# Tuning a minibinder against an antiporter regulatory subunit

The target is a cation:proton antiporter regulatory subunit from Bacillota, or possibly one domain of it. The binding site takes in the edge and face of a β-sheet, along with nearby helices and loops.

Target sequence: MQVNITDLPGVGKKISFVNANNKKMVLIIHHTGKRELYFFEDDDDDAIFCFELTSEETKLLASQLLGATFEPLETEKLERVNMARNQYLVEWIDVAKHSRLAGMKVSDFRKRIPEGVTLIGIFRHDDLMVHPEPDAILETTDTIMVVGKRESMQNFVGQCKGKGKVN

Starting binder, 74 residues: GPPVKAYARLIEEKINDDGSKDVTFEVLVGDEILEVTFIIPPGRVMKERIYKLVLEAFLEEGYPAVDLELLPPN

Modelled complex:
């Protein structure tokens, strides 16, 4: 990265930056406290954009650029574990009176949960049971809440609702 | 050992053409920053306490004892 500083008599300072991608930015710091940022698209001498900042706006922008508000970034954990491409479905499975789930033990239901699906809990009488007893029995009017990846969830939820043939 | 402190913030909501909703959280836990998207079926409403439970269940794979705090949106 190249940095050049030039005094501008009667105006302030000019600071030119060339980043690692060979892109140029020019900062003008006026004696008044105003800052101007000029951005260049190529090796053209004409700026394509100018952004003005007050002294107070400069403080806010600088604090965000330095990341002082994020403690994990100061440990230099700049590469995050990004799971944005791994989407998770959240599903509610109602225990209908003719459902295969009605009368089933929670422990037996857990054995049917495939890898990649997580039981969140069981809603009963408007209460969420996060850690239901293994010997507890699924009742009609219960609602089972699960989360998991699409490929694991679609077959499981369909089987629990009793739709179509079961192999 | 003591629970691991975690923080999560809603950063994006997107309603899909079929009425389902994509809900994306940024999660700070231990030394990690994670981004996770949950797909909610049409006609379901997720309250804050339910989001917290879903996020805790998601984190359980790597952090079996988590004390999660939901932050206000940006």
């Amino acid at each position: 990265m190249q940095v050049n500083i030039t005094d501008l008599p009667g105006v302030g300072k000019k600071i030119s930056f060339v980043n690692a991608n060979n892109k140029k930015m020019v900062l003008i710091i006026h004696h008044t406290g105003k800052r101007e940022l000029y951005f260049f698209e190529d090796d053209d001498d004409d700026a394509i954009f100018c952004f003005e900042l007050t002294s107070e706006e400069t403080k806010l922008l600088a604090s965000q650029l330095l990341g002082a508000t994020f403690e994990p970034l100061e440990t230099e954990k700049l590469e995050r574990v990004n799971m944005a491409r791994n989407q998770y479905l959240v599903e509610w499975i109602d225990v209908a009176k003719h459902s295969r789930l009605a009368g089933m033990k929670v422990s037996d239901f857990r054995k049917r949960i495939p890898e990649g699906v997580t039981l969140i809990g069981i809603f009963r009488h408007d209460d969420l049971m996060v850690h239901p007893e293994p010997d507890a029995i699924l009742e009609t009017t219960d609602t089972i809440m699960v989360v998991g990846k699409r490929e694991s969830m679609q077959n499981f939820v369909g089987q629990c609702k009793g739709k179509g043939k079961v192999n | 050992g003591p629970p691991v402190k975690a923080y999560a913030r809603l950063i994006e909501e997107k309603i899909n053409d079929d009425g389902s909703k994509d809900v994306t959280f940024e999660v700070l836990v231990g030394d990690e920053i994670l981004e996770v998207t949950f797909i909610i079926p049409p006609g379901r409403v997720m309250k804050e306490r339910i989001y917290k439970l879903v996020l805790e269940a998601f984190l359980e794979e790597g952090y079996p004892a988590v004390d999660l705090e939901l932050l206000p949106p940006n």

All structures and binding effects here come from computed models of the complex, not from measurements.

At the start, the binder's third strand pairs with the target's backbone at Tyr88 and Val90. The loop after it rests on the target's Trp92, and the binder's helix lies against Phe123, Val130 and Met145. Each variant is built on the best design so far, the baseline, and compared with it.

## 1. Would F58Y leave predicted binding unaffected?

Phe58, in the binder's helix, rests against the target's Tyr88. The change adds just a hydroxyl to its ring.

No, predicted binding drops sharply, and the baseline stays. The model cannot place this variant reliably, so its contacts are unknown. The hydroxyl may lack room or a hydrogen-bond partner.

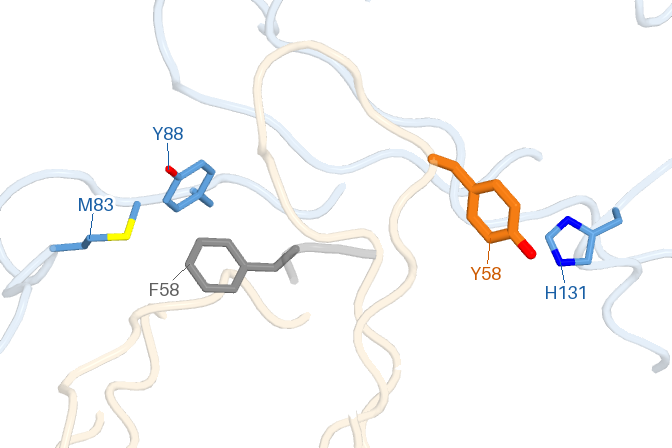
F58Y laid onto the earlier pose near Met83, Tyr88 and His131, with the old side chain gray, the new one orange and target residues blue. These views use one predicted model apiece and draw its polar contacts as dashes; the discussion ignores those that don't recur across predictions.

## 2. Does R44V/A57F strengthen or weaken the modelled complex?

The binder's loop residue Arg44 lies on the target's Trp92, while Ala57 in the helix grazes Thr118 and Ile120.

It weakens the modelled complex greatly, and neither change is kept. No dependable pose emerges. Valine may be too short to cover Trp92, or phenylalanine too bulky for alanine's place, but the effects cannot be separated.

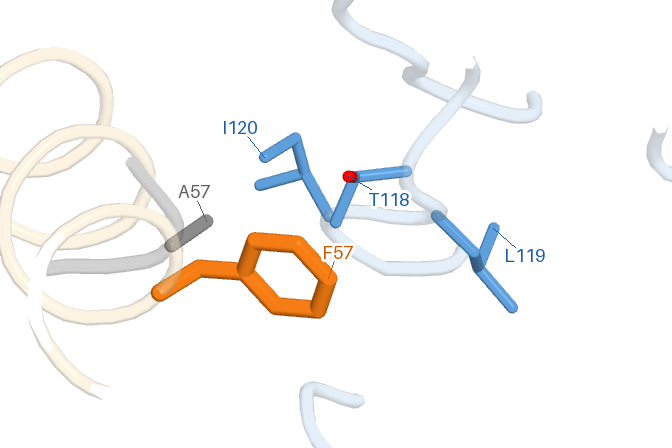
A57F laid onto the earlier pose beside the target's Thr118, Leu119 and Ile120.

## 3. How would T37W/I39M alter predicted engagement?

Both positions are on the binder's pairing strand. Thr37 touches the target's Gln87 and bonds to the backbone of Tyr88. Ile39 touches Leu89 and bonds to the backbone of Tyr88 and Val90.

Predicted engagement weakens, so the baseline stands. The binder shifts, with Trp37 against the target's Arg85 and Met39 hydrogen-bonded through the backbone to Trp92. The original pairing at these positions is gone, and the binder's Val36 and Phe38 lose their hold on Tyr88. That slippage probably outweighs the new contacts elsewhere.

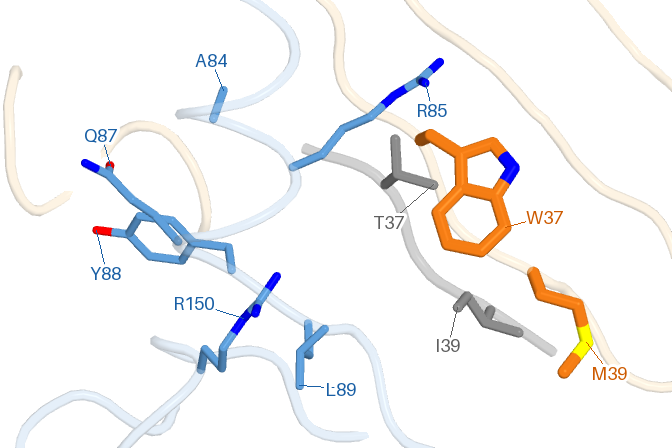
T37W/I39M with target residues including Arg85, Gln87, Tyr88 and Leu89.

## 4. Is predicted binding indifferent to E61Q/G62S?

Glu61 and Gly62 sit late in the binder's helix, and neither has a steady contact with the target.

No, predicted binding rises, and this variant becomes the baseline. Gln61 hydrogen-bonds to the target's Thr118, while Ser62 finds no partner. In the shifted pose, the binder's Ile40 and Val54 meet Val90 and Ala57 meets Ile120, though Met46 leaves Met145. The added nonpolar packing may help, but neither change can be credited alone.

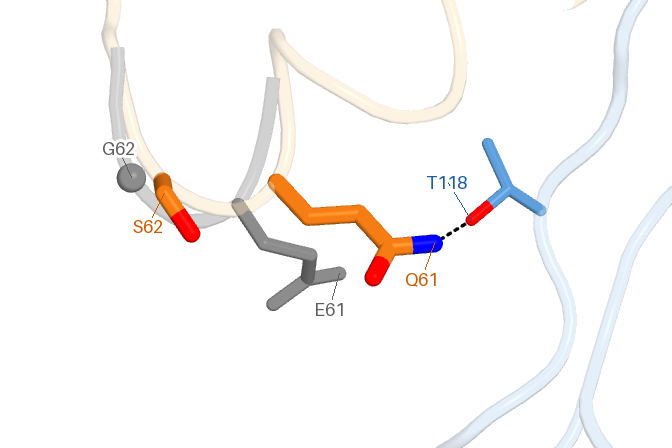
E61Q/G62S near the target's Thr118, with the old binder laid onto the new pose.

## 5. Is the modelled complex stronger or weaker with R9S?

Arg9, on the binder's first strand, has no lasting contact with the target.

Neither: the prediction is about the same, and Arg9 stays. Serine also makes no steady contact, and the only gain is the binder's Ile39 touching Gln87. The long, charged side chain appears to contribute little here.

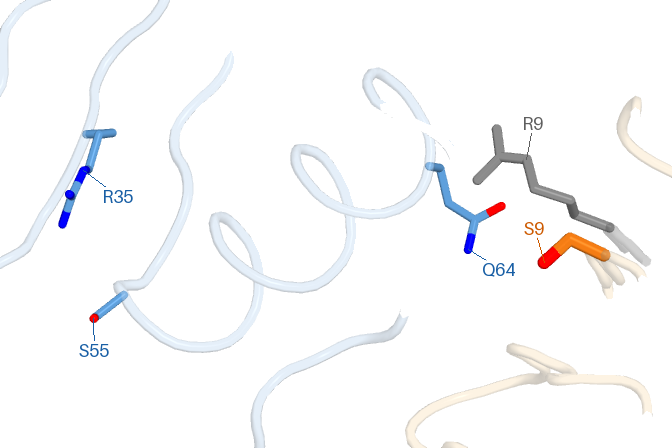
R9S with the target's Arg35, Ser55 and Gln64.

## 6. What would L10Q/K47T do to predicted engagement?

Leu10 is on the binder's first strand and Lys47 in the loop before its helix. Neither touches the target consistently.

Predicted engagement strengthens, and both changes enter the baseline. The new residues make no steady target contact either, but the pose adjusts, bringing the binder's Ile39 against Gln87 and Ala57 against Thr118. Any benefit is presumably indirect, and the contacts do not reveal its source.

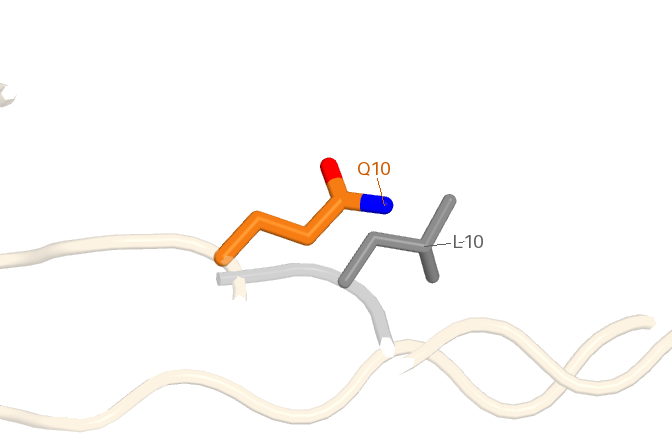
L10Q, with no target residue close enough to be drawn.

## 7. Would predicted binding be the same with R44V/Q61R?

The binder's Arg44 covers the target's Trp92, and Gln61 hydrogen-bonds to Thr118.

No, predicted binding falls, and the variant is dropped. Arg61 keeps the bond to Thr118 and packs against it too, but Val44 scarcely reaches Trp92. The strand pairing rearranges, and the binder's Val36 leaves Tyr88. Both variants containing R44V have fared worse, which casts suspicion on the short, branched side chain without isolating it.

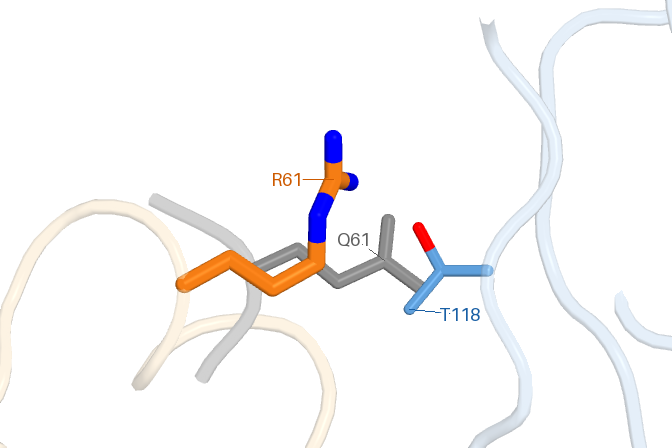
Q61R beside the target's Thr118, with the old binder laid onto the new pose.

## 8. Does E12D tighten or loosen the modelled complex?

Glu12, on the binder's first strand, has no regular partner on the target.

It does neither in the model, and the baseline is unchanged. Aspartate keeps the charge and likewise stays out of contact. A shift in pose costs the backbone hydrogen bond between the binder's Glu35 and the target's Asn86, with no clear penalty.

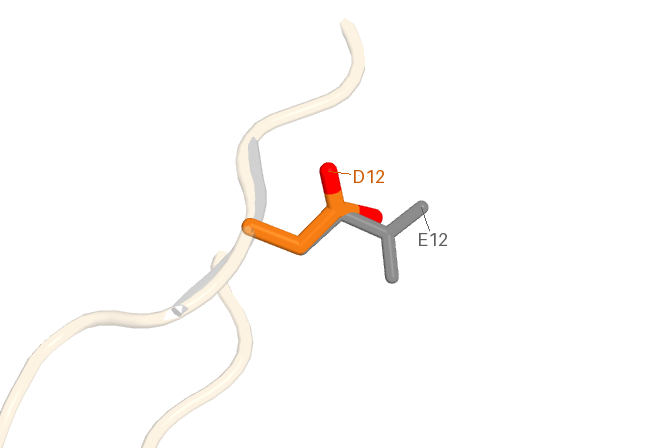
E12D with the old binder laid onto the new pose and no target residue near enough to be drawn.

## 9. How does predicted engagement respond to I39K?

The binder's Ile39 leans on the target's Gln87 and Leu89 while its backbone pairs with Tyr88 and Val90.

Predicted engagement is essentially unchanged, so isoleucine stays. Lys39 preserves the pairing and still touches Leu89, presumably through its hydrocarbon stem. Its positive charge sits near the target's Arg150, a repulsion perhaps offset by a new salt bridge from the binder's Arg44 to Asp94. The backbone seems to matter more here than the side chain.

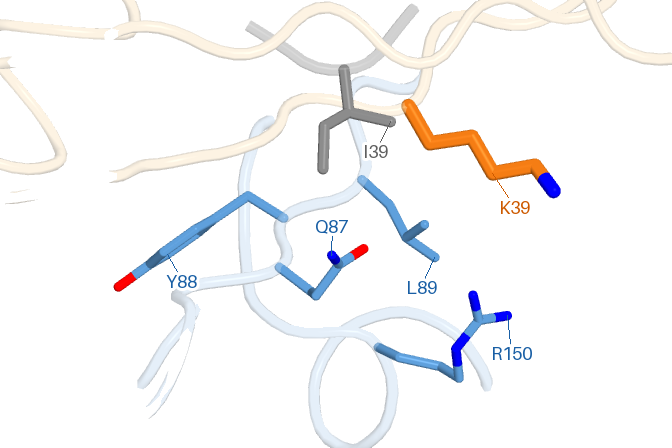
I39K with the target's Gln87, Tyr88, Leu89 and Arg150.

## 10. Would R44Q leave predicted binding as it is?

In the baseline, the binder's loop residue Arg44 lies against the indole ring of the target's Trp92.

Yes, predicted binding is essentially unaffected, and Arg44 is retained. Gln44 still packs against Trp92, which valine hardly managed. This suggests that the position needs reach more than positive charge.

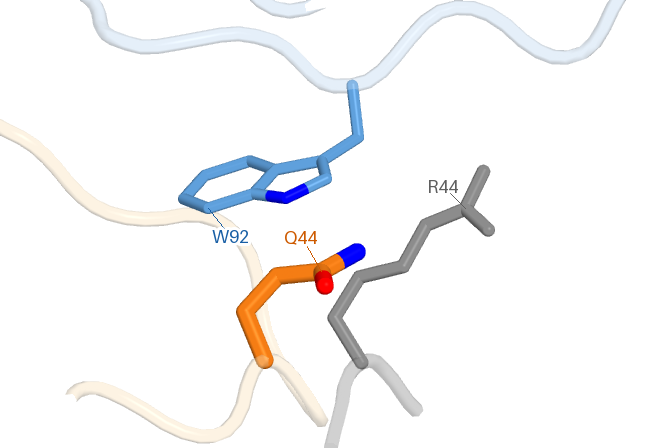
R44Q beside the target's Trp92.

## 11. Does I40V/Q61I strengthen or weaken the predicted complex?

Ile40, on the binder's pairing strand, contacts the target's Val90 and Trp92. Gln61 bonds to Thr118.

It does neither in the prediction, and the baseline holds. Val40 keeps Trp92 but loses Val90, which the binder's Pro41 and Met46 now touch, possibly compensating. Ile61 cannot hydrogen-bond through its side chain and only brushes Tyr88, so the Thr118 bond looks dispensable.

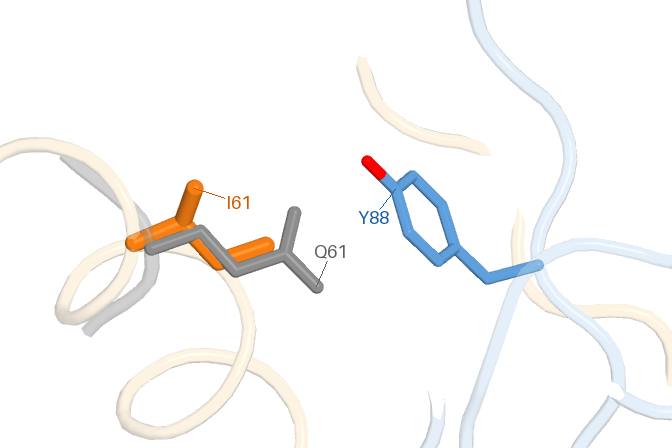
Q61I near the target's Tyr88, with the old binder laid onto the new pose.

## 12. How would I50A/E60L affect modelled engagement?

Both are binder helix residues with marginal contacts, Ile50 with the target's Met145 and Glu60 with Thr118.

Modelled engagement stays about level, and neither change is kept. Ala50 still only skims Met145, and Leu60 has no steady contact. As the pose shifts, the binder's Met46 reaches Met145 and Leu53 trades Leu128 for Ile120. The original side chains apparently offered little to lose.

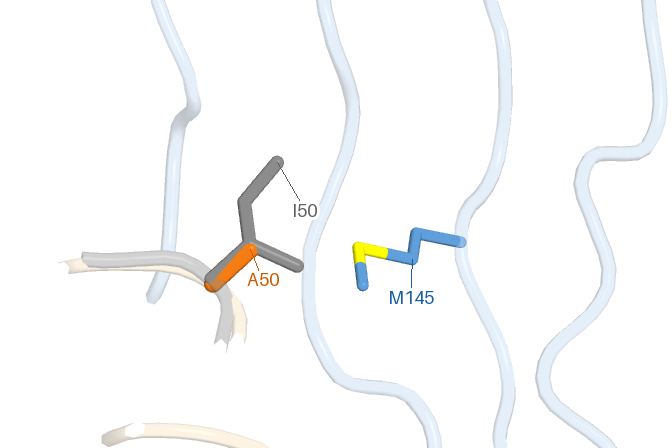
I50A near the target's Met145, with the old binder laid onto the new pose.

## 13. Is predicted binding unaffected by I33E/Q61E?

Ile33, early in the binder's third strand, touches the target's Ala68. Gln61 bonds to Thr118.

Yes, predicted binding barely moves, and the baseline remains. Glu33 gives up Ala68, while Glu61 hydrogen-bonds to Tyr88 instead of Thr118. Restoring the original glutamate with no clear loss hints that the gain from E61Q/G62S did not rest on glutamine alone.

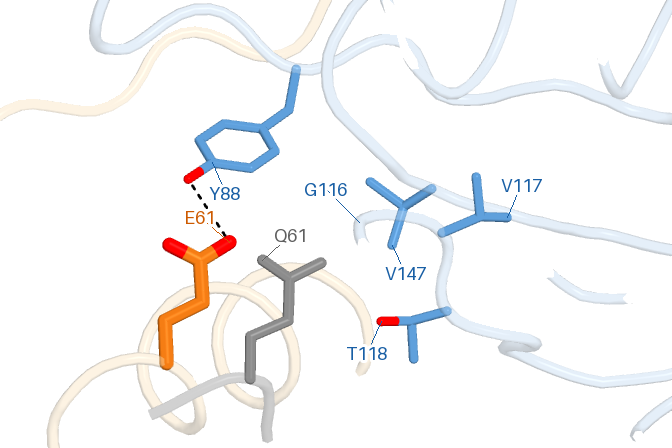
Q61E with target residues including Tyr88, Thr118 and Val147.

## 14. Does I50Q make the modelled complex stronger or weaker?

Ile50, near the start of the binder's helix, makes only glancing contact with the target's Met145.

It strengthens the modelled complex and becomes the baseline. Gln50 packs against Met145, and the shifted pose brings the binder's Met46 onto Val90 and Met145 and Leu53 onto Ile120. Some contacts go, including Gln61's bond to Thr118. Although polar, glutamine is longer than isoleucine or alanine, and its unbranched stem may fit this surface better.

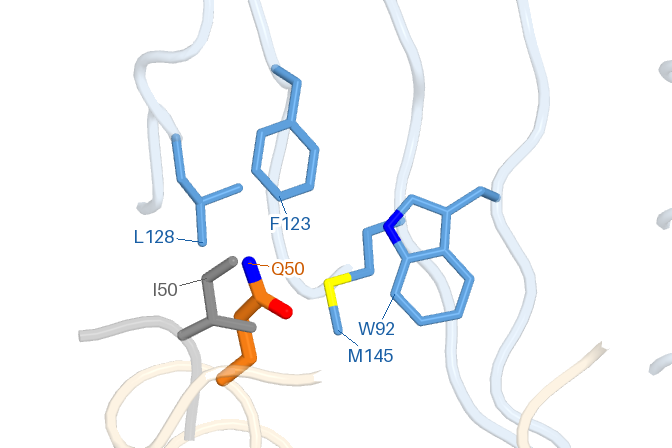
I50Q among the target's Trp92, Phe123, Leu128 and Met145.

## 15. How would L53M change predicted engagement?

Leu53, in the binder's helix, sits against the target's Ile120 and Val130.

Predicted engagement weakens, and leucine stays. Met53 keeps those contacts and adds Leu128, so lost contacts cannot explain the result. Perhaps leucine's branched shape fits better, or flexible methionine costs more to hold still.

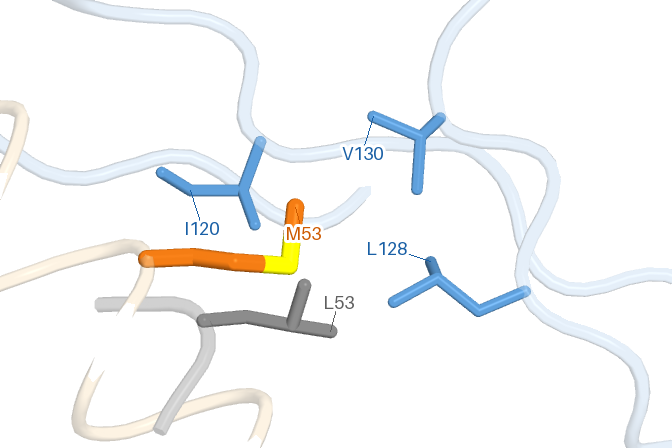
L53M with the target's Ile120, Leu128 and Val130.

## 16. Would E35Y/P41Y leave predicted binding untouched?

These positions flank the binder's paired segment. Glu35 forms a salt bridge with the target's Arg80 and a backbone hydrogen bond to Asn86. Pro41 rests on Val90 and Trp92.

No, predicted binding drops, and the variant is set aside. The binder adopts a different pose. Tyr35 lies against the target's Asn82 and Met83 and pairs with the backbone of Asn86 and Tyr88. Tyr41 keeps Trp92 and hydrogen-bonds to Glu91 and Lys161. These gains may not repay the lost salt bridge and proline's rigidity, though either change could be responsible.

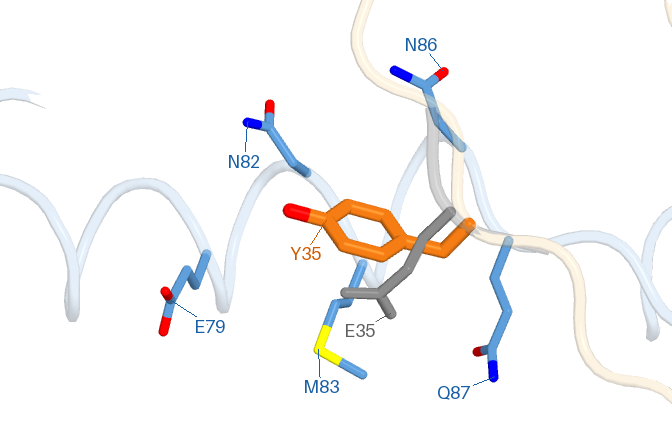
E35Y near the target's Asn82, Met83 and Asn86, with the old binder laid onto the new pose.

## What this target wants

The best design is variant 14, carrying L10Q/K47T/I50Q/E61Q/G62S. Its interface is modelled with confidence, and it is predicted to bind far better than the starting design.

Final sequence: GPPVKAYARQIEEKINDDGSKDVTFEVLVGDEILEVTFIIPPGRVMTERQYKLVLEAFLEQSYPAVDLELLPPN

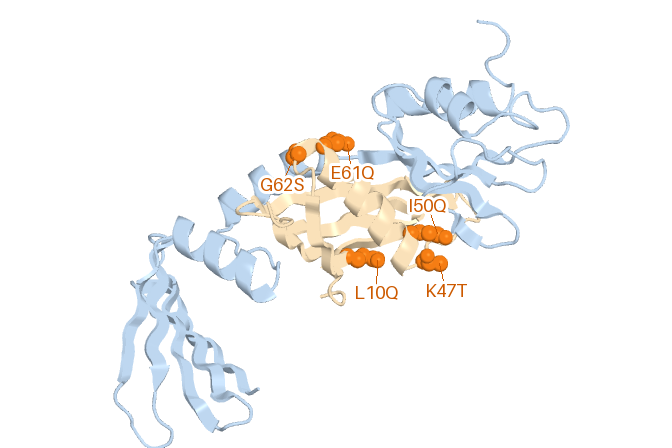
The final complex, with the target pale blue, the binder pale orange and side chains that differ from the start as orange spheres.

The predictions favor a binder that extends the target's sheet, with Thr37 and Ile39 pairing along the backbone of Asn86, Tyr88 and Val90. Nonpolar side chains at binder positions 36, 38, 40, 41 and 46 cover the target's Tyr88, Val90, Trp92, Met145 and Val147. On either side, the binder's Glu35 and Arg44 form salt bridges with Arg80 and Asp94, although glutamine also serves at 44 while reaching Trp92.

Along the binder's helix, the models favor glutamine at 50 against Met145, leucine at 53 against Ile120 and Val130, and phenylalanine at 58 against Tyr88. Nonpolar Val54 and small Ala57 fill in between. Position 61, whose glutamine ends up bonded to Tyr88, appears more tolerant, as do 9 and 12.

The clearest predicted liabilities are tyrosine at 58 and methionine at 53. With less certainty, because they came in pairs, the predictions also discourage valine at 44, bulky aromatics at 35, 37, 41 or 57, and changes that pull the strand pairing out of place.